Researcher: What surface does this 91-residue minibinder cover on its target, a reprolysin-like metallopeptidase of family M12B?

The target sequence is: MITKYDPKIYPLKLYVAVGDDQWGKIYRKFTQHNHDPIDIYKDEIKGCDGMTILVREKSTNNLGVLIWLSNDGIGVKTIAHESAHFVCNVFDYCDIAMGYQNGQDEHFAYLLGWCVECVMDSVTKYLKNNNYED

The starting binder is: GEVLLKAKVGGFDAELVKTGDKYIHIVIYPEASEESLEAALDLMINLMLDVQNDPGASEELKKAAKRIIKLLSLGENVEIDKENRIVTVRI

This is the structural model for those sequences.
Amino acid sequence: MITKYDPKIYPLKLYVAVGDDQWGKIYRKFTQHNHDPIDIYKDEIKGCDGMTILVREKSTNNLGVLIWLSNDGIGVKTIAHESAHFVCNVFDYCDIAMGYQNGQDEHFAYLLGWCVECVMDSVTKYLKNNNYED
Amino acid sequence: GEVLLKAKVGGFDAELVKTGDKYIHIVIYPEASEESLEAALDLMINLMLDVQNDPGASEELKKAAKRIIKLLSLGENVEIDKENRIVTVRI
Repeated sequence: MITKYDPKIYPLKLYVAVGDDQWGKIYRKFTQHNHDPIDIYKDEIKGCDGMTILVREKSTNNLGVLIWLSNDGIGVKTIAHESAHFVCNVFDYCDIAMGYQNGQDEHFAYLLGWCVECVMDSVTKYLKNNNYED
Repeated sequence: GEVLLKAKVGGFDAELVKTGDKYIHIVIYPEASEESLEAALDLMINLMLDVQNDPGASEELKKAAKRIIKLLSLGENVEIDKENRIVTVRI
């Protein structure tokens, strides 16, 4: 299952895919940012907990960032790691600076929090669809 | 031809067959619905990714899998027989 989220004030969409079996759908729905086919087959999917990649949605031509989580990668550490990569991709694309002092990191922190909430929403839907209970 | 892969996954029947220097990837999907067809197309790629990640697969076979994934990504050389619920990719 792949879910699309719009951060609204940033020009990149967020796509979240949860599950080992989502790569066929990812390959069919997205290209690389430069319109080349997805090319991540180089042994890295197997044994990887998560990925964050810059993609283009074929149906809309929207540029965005895909976060993928493997079944084994569902967890706080991986979600935080991949969400940080999402924010860095957005800031890099937008040429947005940040710093450490005087609130210079607040826009990073807010977008990170939003991204984590989106990823958790997708994870919750995935776990419900696979009959997992707390 | 030589059957290189044969799998049954959730009501889908899948094969990868080599005949001479040609490869044929075939999936039979269980229901006459757009949802089942879309799942078949997704499965065809997932199975070829499994081939690429198999350390026991030859480099020739991994190259064939890569070509099949690319064709499915582009929607090229994909034959859909909705009456018989068969999807075929040939390279």

Modeller: Two binder helices cover a largely helical patch. There the target offers aromatic Trp23, Tyr27 and Tyr41, tiny Gly24, and positively charged Lys25, Arg28, Lys46 and Lys58. All structures and binding effects here are computed predictions, not experimental measurements. Each mutant is compared with the template, the best binder so far.

Researcher: Does the mutant with alanine in place of Ile45 bind more tightly than the starting template?

Modeller: No, less tightly, by prediction. On the binder's first helix, Ile45 rests against target Gly24, Tyr27 and Arg28, whereas alanine only grazes the first two. Binder Glu38 also loses its salt bridge to Arg28. In this template, those losses may outweigh new contacts elsewhere.

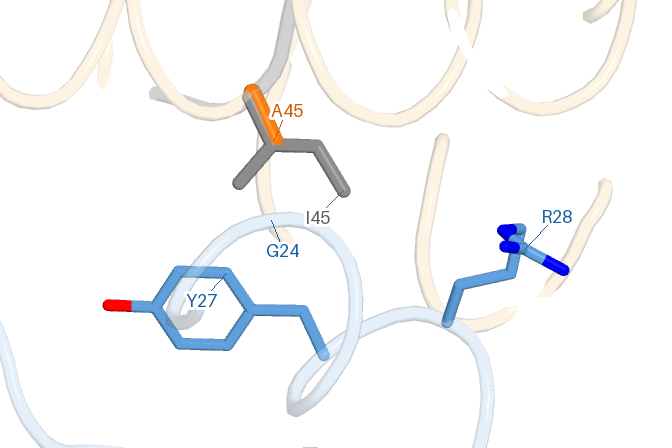
Alanine (orange) in place of binder Ile45 (gray), with target Gly24, Tyr27 and Arg28 in blue. Throughout, dashed lines are the polar contacts of just the one model drawn; the description keeps to bonds found in a majority of the models.

Researcher: Is aspartate in place of Asn53 beneficial, detrimental or neutral?

Modeller: Beneficial, as modelled. This first-helix asparagine touches target Lys46. Aspartate, similar in size but negative, adds a salt bridge to that lysine and contact with target Lys42, so charge pairing probably explains the gain. This mutant becomes the template.

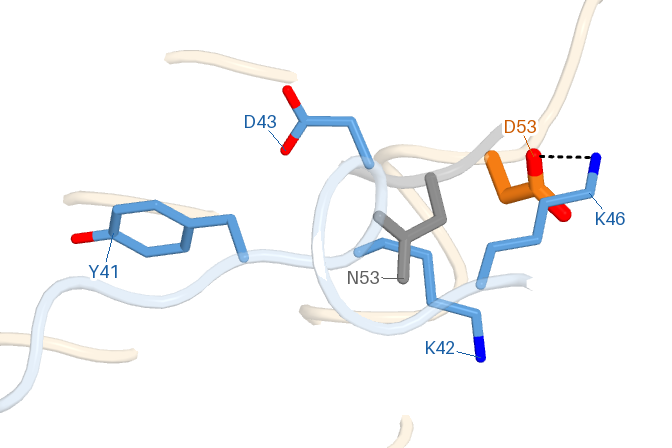
Aspartate in place of Asn53, with target Tyr41, Lys42, Asp43 and Lys46.

Researcher: Might leucines in place of Ile69 and Val89 weaken binding?

Modeller: No, better binding is expected, and both carry forward. On the second helix, Leu69 meets target Tyr27 and Tyr41 just as isoleucine does, while strand position 89 has no lasting target contact either way. Leucine's different branching may suit the helix or the aromatic rings, but neither mutation can be credited alone.

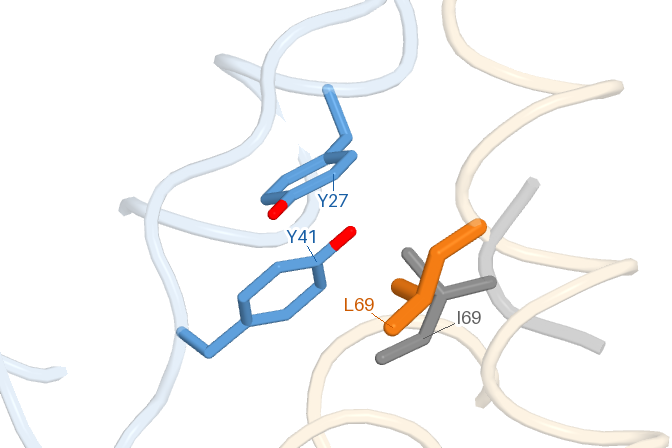
Leucine in place of Ile69, with target Tyr27 and Tyr41.

Researcher: Assume glutamate in place of Asn46 and alanine in place of Leu69. Is binding predicted to drop?

Modeller: Yes, it is predicted to drop sharply, and the mutant cannot be placed reliably. In the template, first-helix Asn46 hydrogen-bonds to the backbone of target Asp21 and Gly24. Glutamate lacks asparagine's hydrogen-bond donor, and alanine offers the target's tyrosines little surface, so either could be responsible.

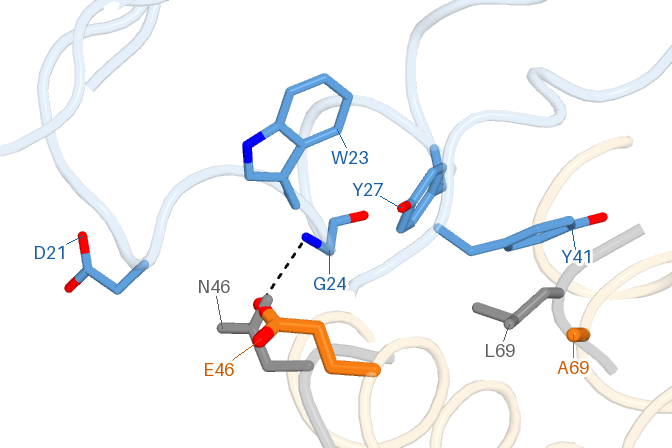
Glutamate in place of Asn46 and alanine in place of Leu69, with target Asp21, Gly24, Tyr27 and Tyr41.

Researcher: Briefly, what of alanine in place of Ile45 with valine in place of Glu76?

Modeller: Little predicted effect, so the template stays. Ala45 keeps only target Gly24, and loop position 76 stays clear of the interface before and after. Isoleucine's wider reach appears dispensable here, unless valine compensates.

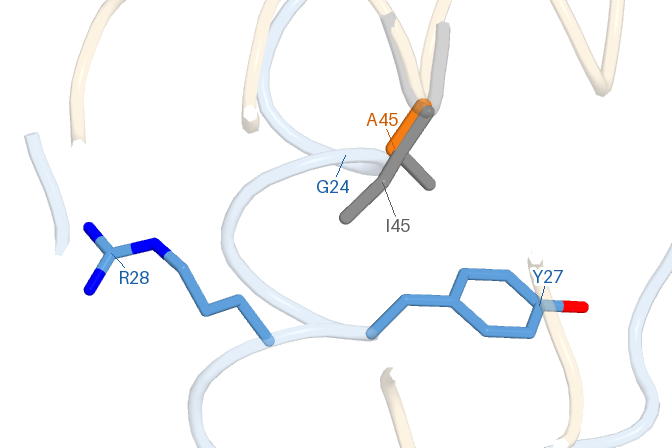
Alanine in place of Ile45, with target Gly24, Tyr27 and Arg28.

Researcher: Do aspartate in place of Leu69 and arginine in place of Ser73 tighten binding?

Modeller: No, predicted binding is far looser, with no dependable pose. Second-helix Ser73 nestles against target Tyr27, Pro37 and Ile38, hydrogen-bonding to the backbone of Phe30 and Ile38 and, through its own backbone, to Lys58. Arginine may be too large for that niche, while aspartate would put a charge where leucine meets aromatic rings.

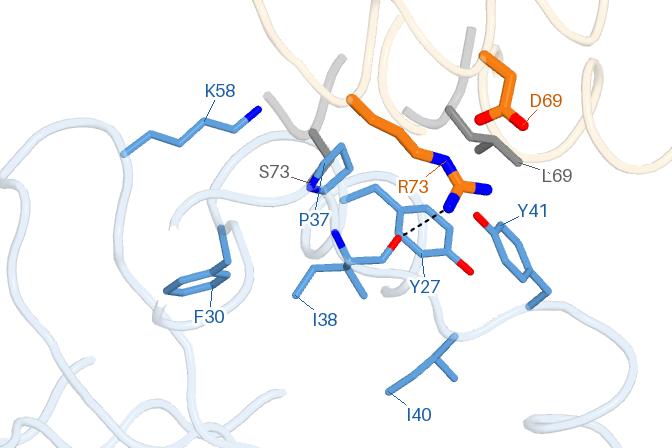
Aspartate in place of Leu69 and arginine in place of Ser73, with target Tyr27, Phe30, Ile38 and Tyr41.

Researcher: Which label fits alanine in place of Ile45, alone, on the present template?

Modeller: Roughly neutral, by prediction, and it is not kept. Alanine again gives up target Tyr27 and Arg28, so valine at 76 seems unnecessary to offset that. A mutation that hurts the starting binder is tolerated in this background.

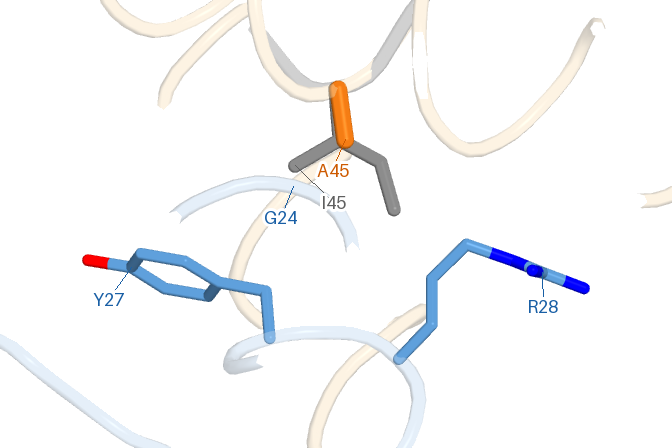
Alanine in place of Ile45, with target Gly24, Tyr27 and Arg28.

Researcher: Might glutamate in place of Asp42 and glutamine in place of Leu49 give poorer binding?

Modeller: Yes, much poorer binding is expected, and the placement becomes uncertain. On the first helix, Asp42 lies against target Gly24 and Lys25 and pairs with Arg28, while Leu49 covers target Trp23, Tyr27 and Tyr41. Glutamate keeps the charge but may overreach, and polar glutamine probably suits the aromatic cluster less.

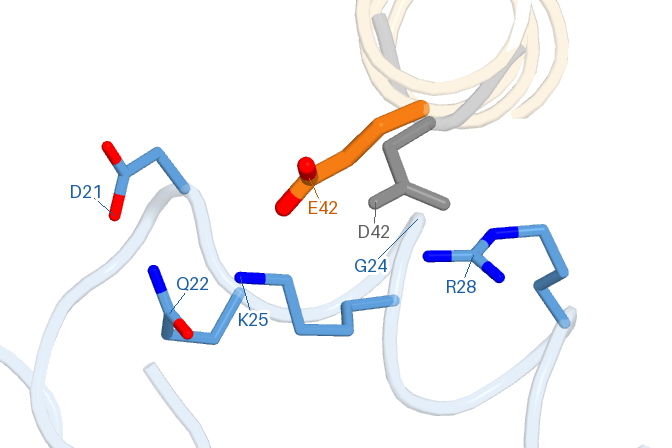
Glutamate in place of Asp42, overlaid on the template's pose, with target Gly24, Lys25 and Arg28.

Researcher: Suppose glutamate in place of Asp53 and isoleucine in place of Leu69. Does predicted binding fall?

Modeller: Yes, it is predicted to fall steeply. The longer glutamate loses the salt bridge to target Lys46 and approaches target Asp43, a like charge. Isoleucine keeps target Tyr27 but loses Tyr41. Both may contribute, and reach seems to matter alongside charge.

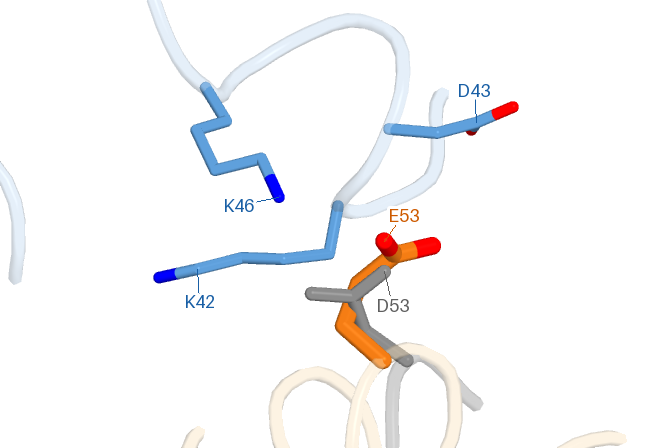
Glutamate in place of Asp53, with target Lys42, Asp43 and Lys46.

Researcher: Briefly, isoleucine in place of Ser73 with proline in place of Gly75?

Modeller: They greatly impair modelled binding, leaving no trustworthy pose. Isoleucine adds bulk and removes the hydroxyl that serine offers the target backbone. Loop residue Gly75 only brushes target Lys58, but rigid proline could distort that loop.

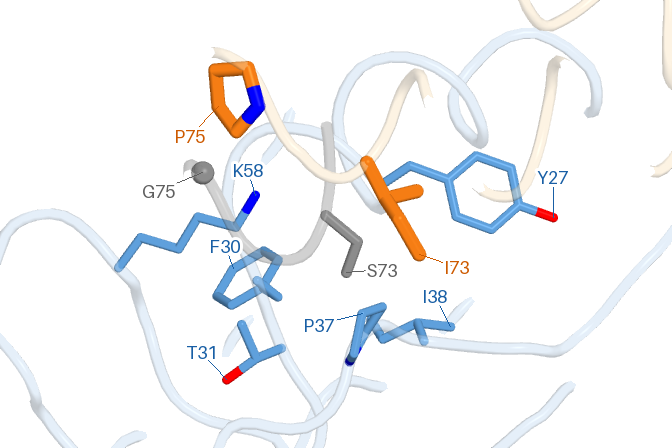
Isoleucine in place of Ser73 and proline in place of Gly75, with target Phe30, Ile38 and Lys58.

Researcher: Does the mutant with proline in place of Leu49 and methionine in place of Leu69 bind more tightly?

Modeller: No, far less tightly in the prediction, and its position is unresolved. Both leucines lie against target Tyr27 and Tyr41. Proline probably disrupts the first helix, so the pair says little about methionine alone.

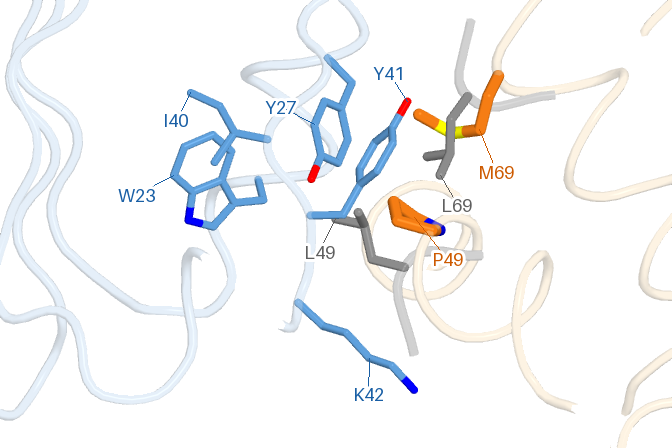
Proline in place of Leu49 and methionine in place of Leu69, with target Trp23, Tyr27 and Tyr41.

Researcher: How would you label aspartate in place of Glu38 with valine in place of Ser73?

Modeller: Strongly detrimental, as computed, with no reliable placement. First-helix Glu38 touches target Arg28, and aspartate preserves its charge. Valine cannot make serine's side-chain hydrogen bonds, a possible cause that this pair does not isolate.

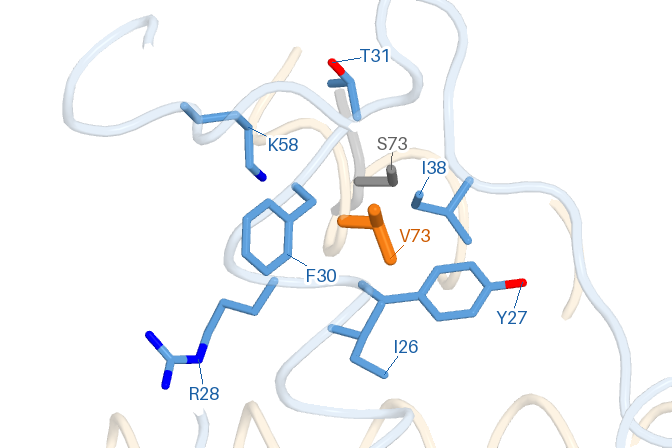
Valine in place of Ser73, overlaid on the template's pose, with target Tyr27, Phe30 and Ile38.

Researcher: Might aspartate in place of Glu38 with valine in place of Leu41 bind more poorly?

Modeller: No, similar binding is expected, and the template stays. Asp38 makes a salt bridge with target Arg28, while nearby Val41 loses most of leucine's contact with that arginine. These effects may cancel or both be small. Tolerance of Asp38 here points to Val73 as the previous mutant's likelier problem.

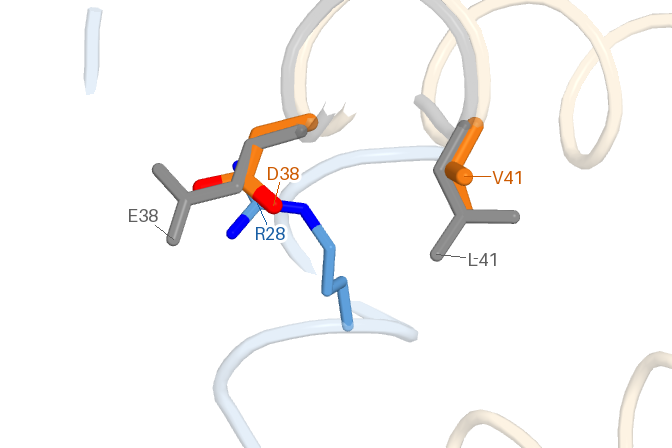
Aspartate in place of Glu38 and valine in place of Leu41, with target Arg28.

Researcher: Assume tryptophan in place of Asp42 and alanine in place of Leu49. Would binding drop?

Modeller: Yes, a large drop is predicted, without a credible pose. Tryptophan removes the charge that pairs with target Arg28 and may crowd the target helix, while alanine would leave the aromatic cluster less covered. Either could matter.

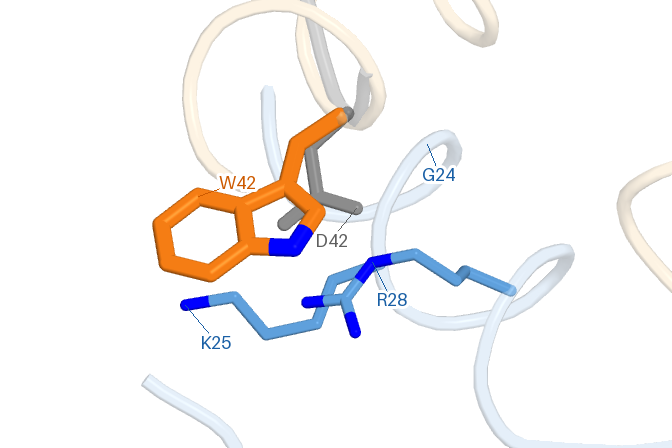
Tryptophan in place of Asp42, overlaid on the template's pose, with target Gly24, Lys25 and Arg28.

Researcher: Briefly, threonine in place of Ile26 with alanine in place of Ile45?

Modeller: They improve predicted binding, and both enter the template. Ala45 again touches only target Gly24, and binder strand position 26 makes no persistent target contact with either side chain. Binder Gln52 regains contact with target Tyr41 and a hydrogen bond to the Lys42 backbone. Since alanine alone is neutral in this background, threonine probably contributes indirectly, though the contacts do not show how.

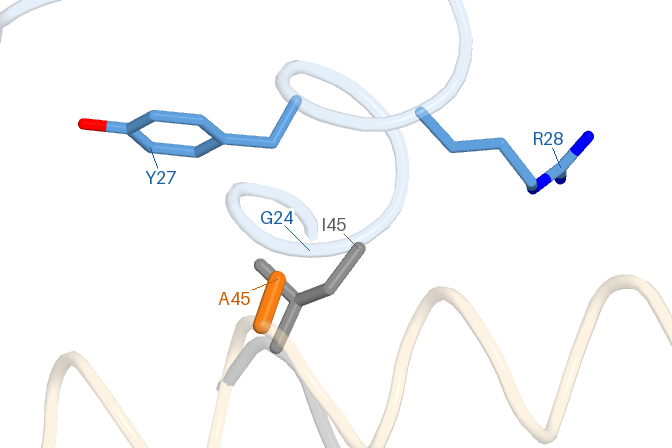
Alanine in place of Ile45, with target Gly24, Tyr27 and Arg28.

Researcher: Do asparagine in place of Asp42 and valine in place of Ser73 give tighter binding?

Modeller: No, predicted binding is far weaker, and the binder sits differently. Uncharged Asn42 has no stable target partner, and Val73 lies against target Tyr10 and Cys94, away from serine's niche. Losing the Arg28 salt bridge and serine's hydrogen bonds plausibly removes two anchors together.

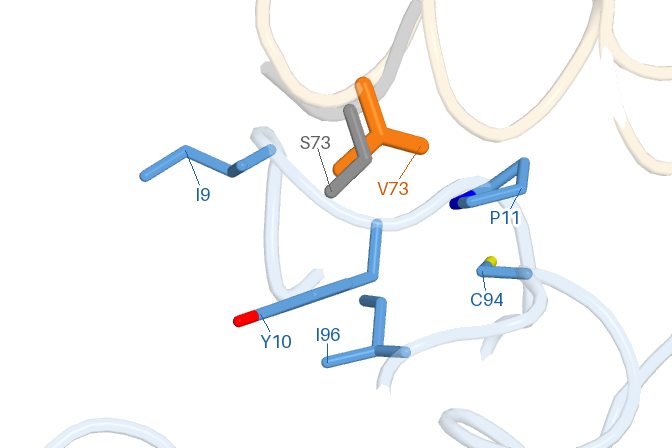
Valine in place of Ser73, with the template overlaid on the new pose beside target Tyr10 and Cys94.

Researcher: Which binder is best overall?

Modeller: The one carrying Thr26, Ala45, Asp53, Leu69 and Leu89. It is predicted to bind far better than the start, with a confidently modelled interface.

Its sequence is: GEVLLKAKVGGFDAELVKTGDKYIHTVIYPEASEESLEAALDLMANLMLDVQDDPGASEELKKAAKRILKLLSLGENVEIDKENRIVTLRI

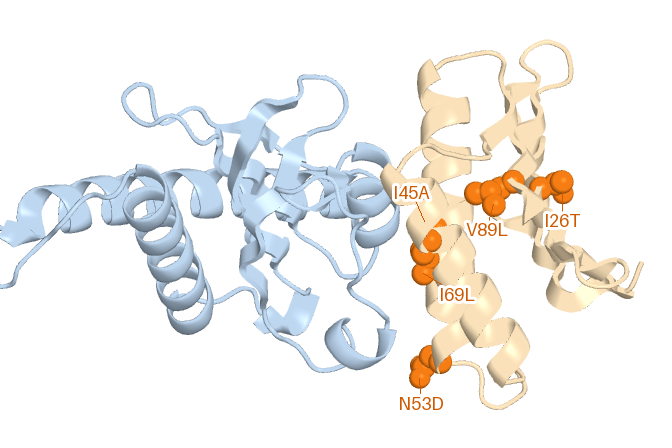
The final complex, target pale blue and binder pale orange, with side chains that differ from the start as orange spheres.

Researcher: What does this target want from a binder?

Modeller: The predictions favor leucines at binder positions 49 and 69 over the target's aromatic cluster, flanked by short acidic side chains: Asp42 for target Arg28 and Asp53 for target Lys46. They also favor Asn46 and a small Ser73, both hydrogen-bonding to the target backbone. Positions 38 and 41 tolerate shorter side chains together, and the best size at 45 depends on background.

They disfavor bulky or hydrophobic residues at 73, longer or uncharged ones at 42, glutamate at 46 or 53, and small, polar or helix-breaking replacements for the two leucines. Those warnings all come from paired mutations, so each is an inference. Only Asp53 shows a predicted gain on its own.